Engineer: The target is a winged helix-turn-helix transcriptional regulator from a Bacillota bacterium.

Target sequence: MEHIKDLRDSVRAFRALGQETRFRIVSLLLSKTFSVGELEKHLKVSQSAISQQLRVLEKAGLVKLQKEGKYTFCSINRSFLEEINRRINLLLEGRQELGLTE

Starting minibinder: EEEEEEEEAEYLKAVFALFGFDEKKLKKLEAVMKEYAKKGEGPELVEEIKELLKAYEDTRRSGARLIKAAA

The two are predicted to dock like this:
Amino acid sequence: MEHIKDLRDSVRAFRALGQETRFRIVSLLLSKTFSVGELEKHLKVSQSAISQQLRVLEKAGLVKLQKEGKYTFCSINRSFLEEINRRINLLLEGRQELGLTE
Amino acid sequence: EEEEEEEEAEYLKAVFALFGFDEKKLKKLEAVMKEYAKKGEGPELVEEIKELLKAYEDTRRSGARLIKAAA
């Protein structure tokens, strides 16, 4: 069940971006899907550090991780972001109508 | 200097666009929160909007530091 006024998912997603490494990861993913190895090269961080940050981003709903063989690929979770955007737009539309009646 | 701040703002706008946010929507959300708080209505919604605005501001500061460090 989707709650039109539930912004907690949005708050978690923004908080996940409030850390430098995670911000950089998401910025790279704006262009394409990256493997964990590619992210390590671009960010120059250890594999354990990048994996830890990716888990935070995944739990926040910002990214999807797909294992293919021994490699893990990371991409933006666009359907989740579109859903967050819809909730905010509906809140603003509903607030306008509620404001007129109340 | 001012040109660099505009580039940082554009980059940050691109990241926030992933959330469907722009400055206009954020200001509308702040206005909604203030109206509800003033009326004493919807305390859960007021708290959620406060958390969202704080998370946005925290992310903006972190992103600004990243952009400056990369330049």

Analyst: All the structures are computed models of the binder with its target, so every outcome is a prediction rather than a measurement.

Engineer: What does Y11F/K28E do to the binder?

Analyst: Predicted binding is about the same, so the starting design remains the parent sequence. In helix 1, Tyr11 touches target Phe23 and hydrogen-bonds to Ser27, whereas Phe11 lacks the hydroxyl and has no lasting contact. In helix 2, position 28 meets target Leu92 with either charge. The hydrogen bond appears dispensable.

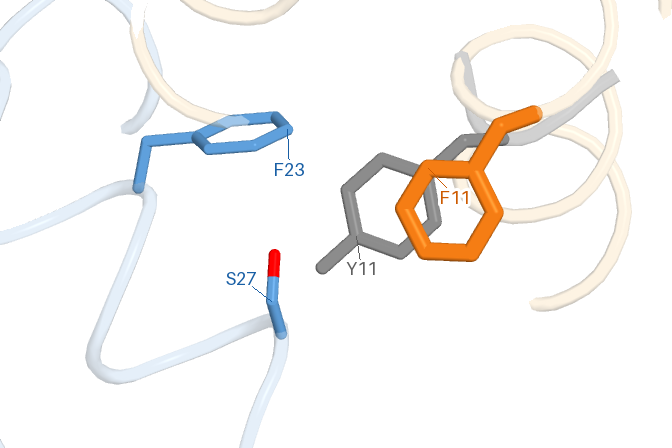
Y11F near target Phe23 and Ser27, with the old side chain gray, the new one orange and target residues blue. The close-ups each come from a single predicted structure, whose polar contacts are dashed; only those that persist from model to model count as bonds in the text.

Engineer: How about V15I/Y56W?

Analyst: No real change is predicted. Ile15 in helix 1 keeps target Phe23 and adds Leu30. Trp56 in helix 3 meets target Phe14 as tyrosine does, while binder Ala55 loses that contact. The extra bulk seems to bring no net benefit.

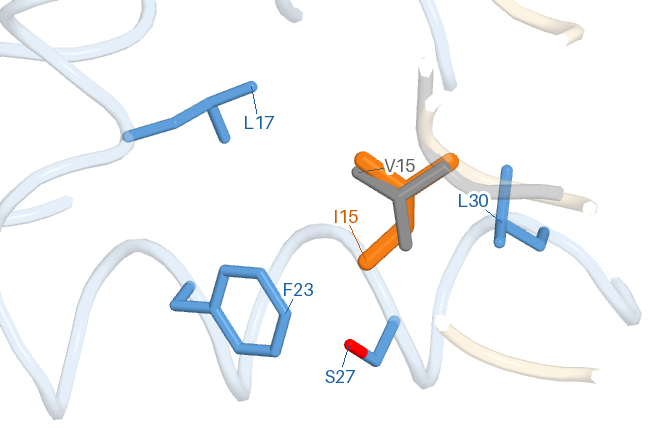
V15I with target Leu17, Phe23, Ser27 and Leu30.

Engineer: What happens with L18D?

Analyst: The prediction stays level. Leu18 in helix 1 lies against target Leu30 and Leu81. Aspartate keeps Leu30 and trades Leu81 for a salt bridge to target Arg78, which may offset the lost hydrophobic contact.

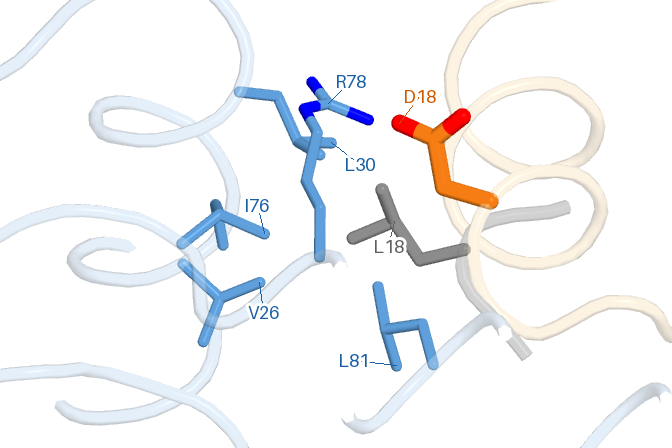
L18D with target Leu30, Arg78 and Leu81.

Engineer: And S62L, in helix 3?

Analyst: That is a predicted gain, and this mutant becomes the parent sequence. Ser62 hydrogen-bonds to the backbone of target Gly18. Leucine gives up that bond but rests against both Gly18 and Gln19, suggesting that covering this surface is worth more than the polar link.

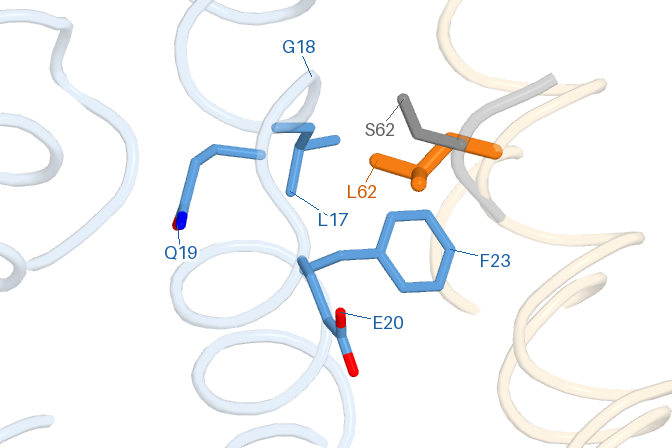
S62L with target Gly18, Gln19, Glu20 and Phe23.

Engineer: What comes of V15F/L45M?

Analyst: Predicted binding is essentially unchanged, and the parent sequence stays. Phe15 adds target Leu17 to the Phe23, Val26 and Leu30 that valine already reaches. Met45 in helix 3 meets target Ile4 and Leu7, as leucine does. A wider footprint need not be a better one.

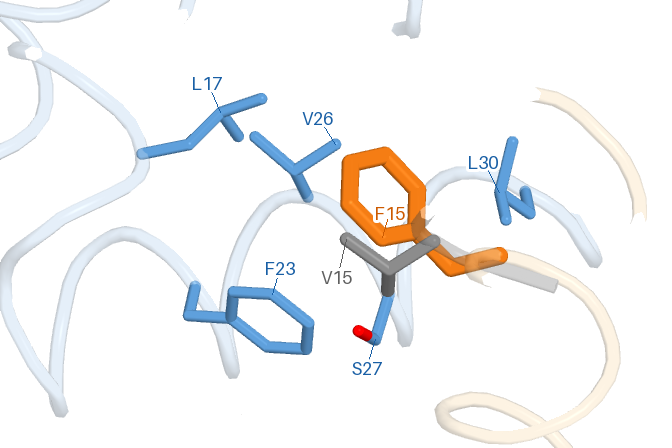
V15F with target Leu17, Phe23, Val26 and Leu30.

Engineer: How does L18P/E51R fare?

Analyst: It is neutral in the prediction and is not kept. Pro18 retains target Leu30 but loses Ile76 and Leu81. In helix 3, Arg51 replaces a salt bridge to target Arg15 with a like-charge pairing. Both look costly, and proline usually strains a helix. Binder Tyr11 and Phe21 regain target Ser27 and Ile88, respectively, but the contacts do not clearly explain the tolerance.

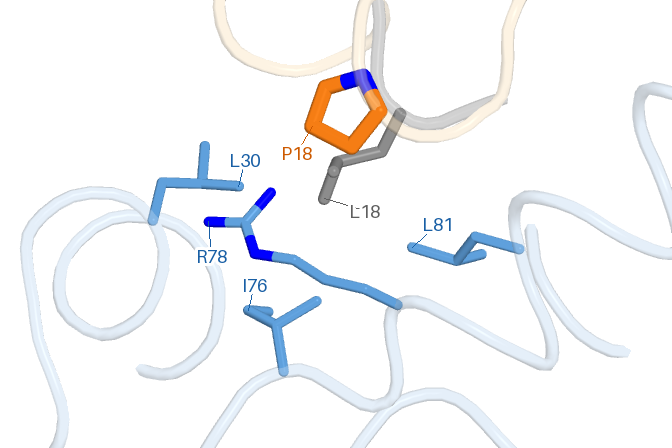
L18P with target Leu30, Ile76 and Leu81.

Engineer: What about L18F/T59V?

Analyst: The pair gives a predicted gain, and both mutations enter the parent sequence. Phe18 keeps target Leu30 and Leu81, exchanges Ile76 for Glu82 and Asn85, and hydrogen-bonds to Asn85 through its backbone, while binder Lys25 loses its bond to that residue. Val59 in helix 3 drops threonine's hydrogen bond to the target Phe14 backbone but still touches Phe14, Leu17 and Phe23. Both side chains plausibly suit their largely nonpolar surroundings, though their effects cannot be separated.

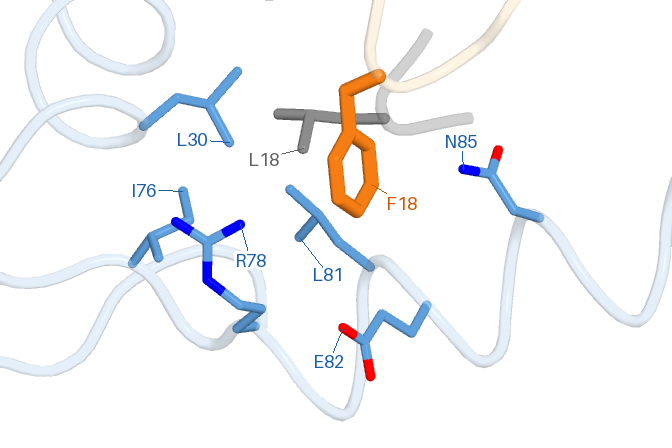
L18F with target Leu30, Leu81, Glu82 and Asn85.

Engineer: What does F18L/L62Q do?

Analyst: It brings a large predicted loss, so the parent sequence stands. Leu18 returns to target Ile76 and gives up Glu82 and Asn85. Gln62 hydrogen-bonds to the backbone of target Gln19, but forfeits leucine's spread over Gly18, Gln19, Glu20 and Phe23. Binder Glu8 also loses its salt bridge to target Arg24. Reduced packing at either mutated site could be responsible.

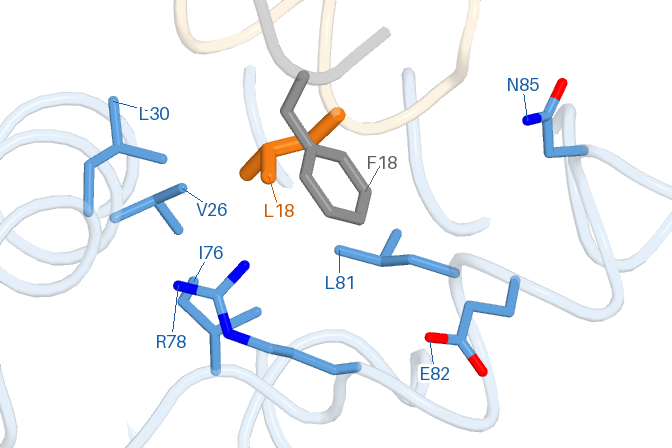
F18L with target Leu30, Ile76, Leu81, Glu82 and Asn85.

Engineer: And Y11I alone?

Analyst: The prediction hardly moves, and Tyr11 stays. Isoleucine keeps target Ser27 and Leu28 but loses Ser31, while target Leu30 passes from binder Val15 to Ala14. Position 11 again looks tolerant.

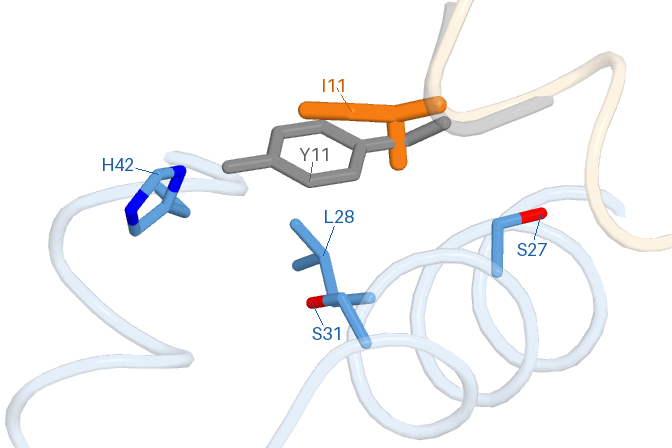
Y11I with target Ser27, Leu28 and Ser31.

Engineer: What is the result for K39R/R65K?

Analyst: A predicted gain, and both are carried forward. Lys39 in helix 2 has no stable partner, whereas Arg39 lies against target Leu98 and hydrogen-bonds to its backbone. Binder Glu35 also picks up target Leu100. Position 65 in helix 3 makes no persistent contact either way, so Arg39 is the likelier contributor, though it is not tested alone.

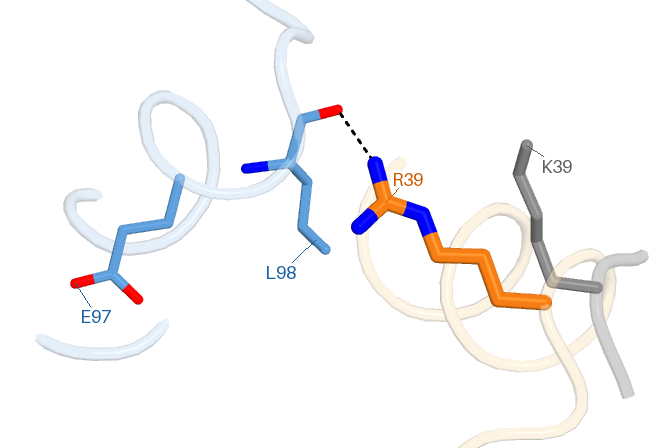
K39R with target Glu97 and Leu98.

Engineer: How does V32L compare?

Analyst: The mutant shows a predicted loss and is set aside. Leu32 in helix 2 keeps target Arg95 and adds Leu91, but binder Leu29 loses Leu91 and binder Arg39 no longer rests against target Leu98. The longer side chain may disturb its neighbors' fit.

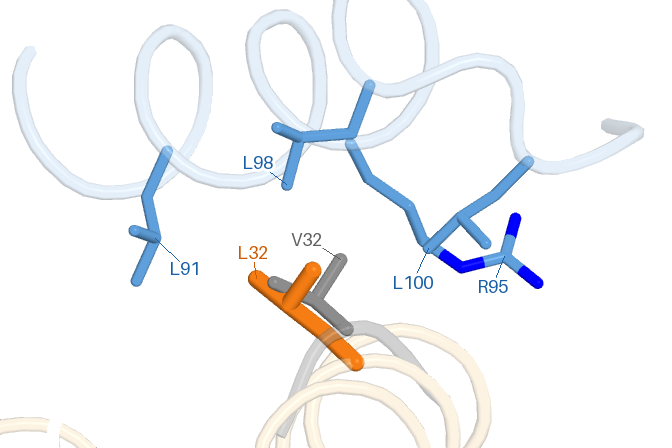
V32L with target Leu91, Arg95 and Leu98.

Engineer: What about F21Y, in the loop after helix 1?

Analyst: A loss is predicted, so Phe21 stays. Phenylalanine touches target Phe14, while tyrosine holds no steady contact, and binder Lys28 loses target Leu92. The added hydroxyl may be hard to accommodate in this nonpolar spot.

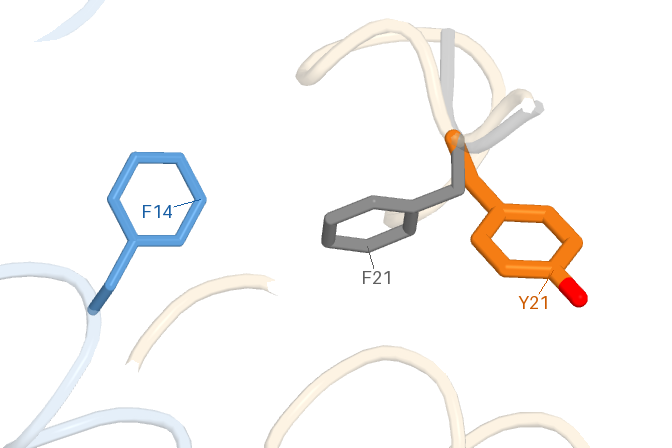
F21Y with target Phe14.

Engineer: And L12I/E48Y?

Analyst: This is a predicted loss, and neither is kept. In helix 1, Ile12 retains target Phe23 but loses Arg24. In helix 3, Tyr48 adds target Ile4, but has a hydrogen bond to target Arg8 where glutamate has a salt bridge. Binder Phe18 also loses target Leu30. The cost may lie in the missing charge pair, the altered helix 1 packing, or both.

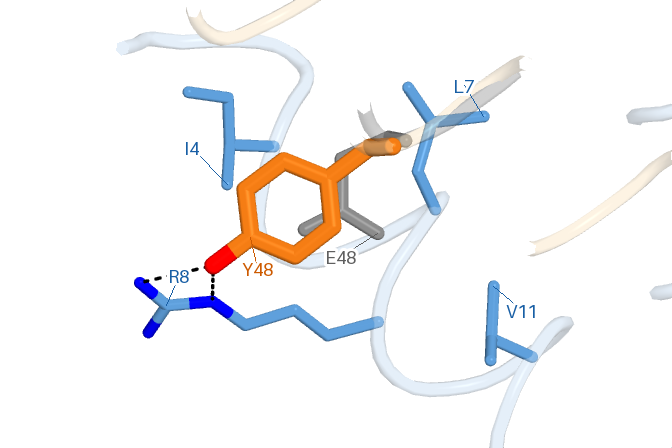
E48Y with target Ile4, Leu7 and Arg8.

Engineer: What happens with F21R/L45T?

Analyst: The predicted loss is large, and the parent sequence is retained. Arg21 loses target Phe14, while Thr45 still touches target Ile4. Binder Leu12, Phe16 and Phe18 each shed contact too. As with F21Y, a more polar residue 21 seems unsuitable, but threonine may share the blame.

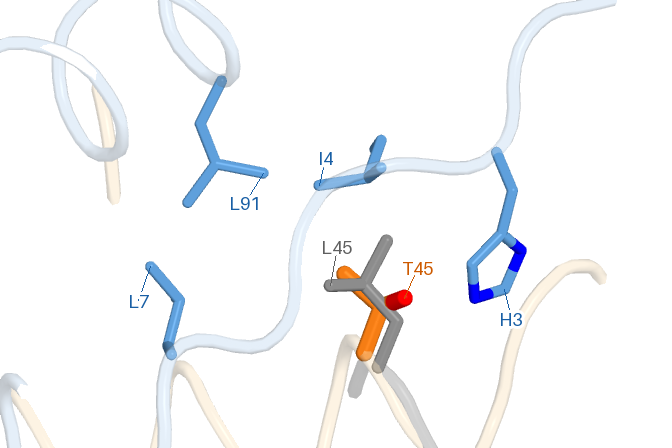
L45T with target His3, Ile4, Leu7 and Leu91.

Engineer: How does K25M/R39V do?

Analyst: It is dropped, with a predicted loss. Met25 in helix 2 meets target Leu92 as lysine does, but Val39 loses both the packing and the hydrogen bond at target Leu98. Binder Leu29 loses target Ile88 and Leu91, although binder Val32 gains Leu91 and Leu92. Valine's short, nonpolar side chain probably cannot replace arginine, though Met25 may also matter.

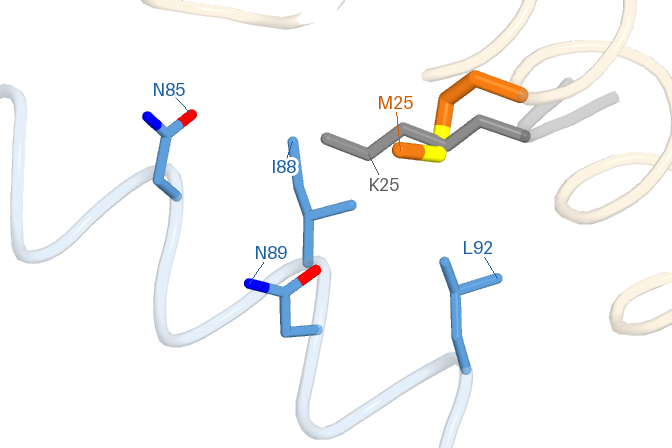
K25M with target Asn85, Ile88, Asn89 and Leu92.

Engineer: What about R39E/E44Q?

Analyst: That also gives a predicted loss, leaving the parent sequence as it is. Glu39 loses target Leu98, and binder Glu35 loses target Leu100. Position 44 in helix 3 has no lasting contact before or after. This again points toward Arg39, whose side chain can donate a hydrogen bond to a backbone carbonyl, as charged glutamate cannot.

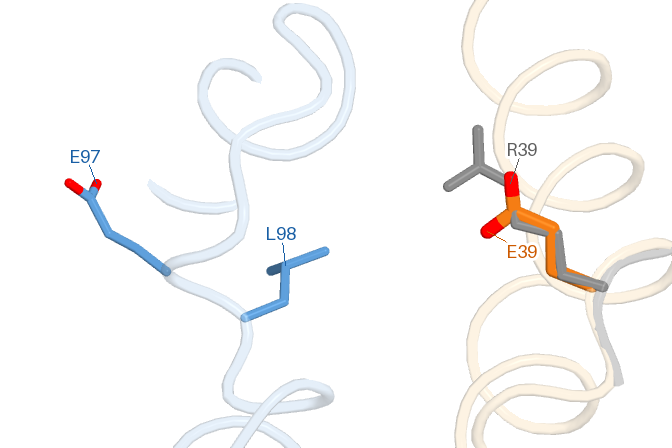
R39E with target Glu97 and Leu98.

Engineer: What does Y56M give?

Analyst: A predicted gain, which puts Met56 in the parent sequence. It keeps target Phe14 and also reaches Ile88, while binder Phe19 trades target Leu17 for Ile84. A flexible chain may fit between Phe14 and Ile88 better than the rigid rings of tyrosine or tryptophan.

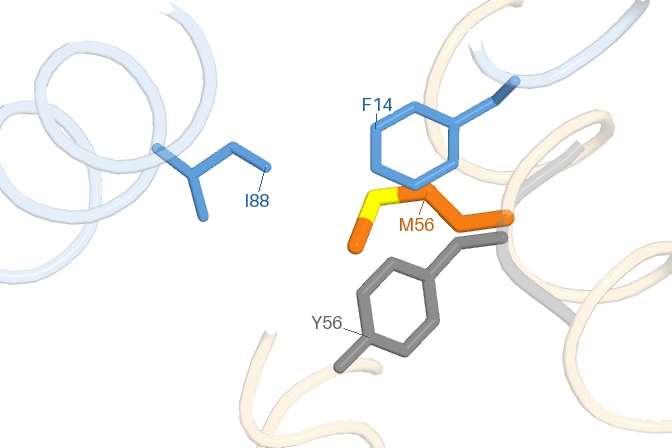
Y56M with target Phe14 and Ile88.

Engineer: And K25Q/G63A?

Analyst: A large loss is predicted, and the mutant is discarded. Gln25 only grazes target Leu92, which lysine lies against. In helix 3, Ala63 meets target Phe23, which glycine hardly reaches. Contacts along binder helix 1 reshuffle, with Leu12 losing target Arg24 and Phe18 losing target Glu82. Crowding by the new methyl or weaker packing at Leu92 could contribute, but neither clearly explains so large a loss.

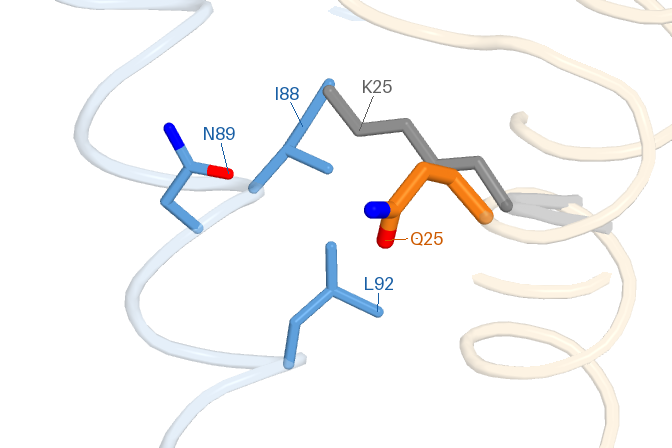
K25Q with target Ile88, Asn89 and Leu92.

Engineer: Which design is best overall?

Analyst: The one carrying L18F/K39R/Y56M/T59V/S62L/R65K. It shows a large predicted gain over the start, and its interface is modeled with confidence.

Final sequence: EEEEEEEEAEYLKAVFAFFGFDEKKLKKLEAVMKEYAKRGEGPELVEEIKELLKAMEDVRRLGAKLIKAAA

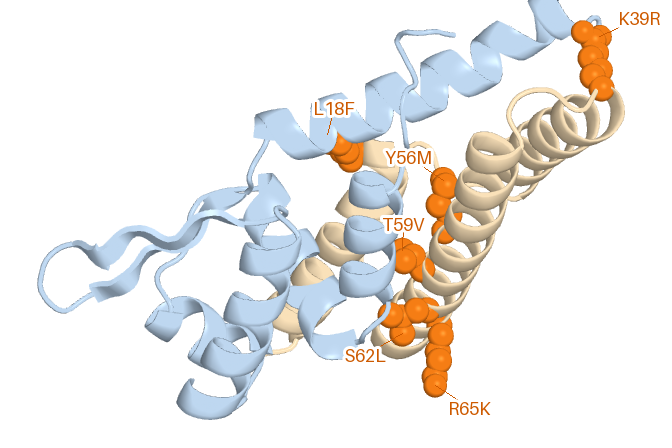
The final complex, with the target pale blue, the binder pale orange and side chains that differ from the start as orange spheres.

Engineer: What does this target want from a binder?

Analyst: The predictions favor well-fitted hydrophobic coverage around target Phe14 and Phe23. Binder Phe19, Phe21, Leu52 and a flexible Met56 gather at Phe14, while Leu12, Val15 and Phe16 meet Phe23, and Val59 spans both. Leucine is favored at binder position 62, covering target Gly18 through Glu20. An aromatic Phe18, favored together with Val59, reaches target Leu30, Leu81 and Asn85.

Around that core, the favored design has a long hydrogen-bond donor, Arg39, at the backbone of target Leu98, and an acidic Glu48 paired with target Arg8. Binder positions 11 and 15 tolerate the hydrophobic alternatives tried, without benefit.

The predictions argue against added polarity at binder position 21 and against enlarging Val32 to leucine. From paired mutations, and so less certainly, they also discourage replacing Arg39 or making the combinations F18L/L62Q, L12I/E48Y and K25Q/G63A. An extra contact alone does not ensure a predicted gain, so each mutation is best judged by its effect on the whole interface.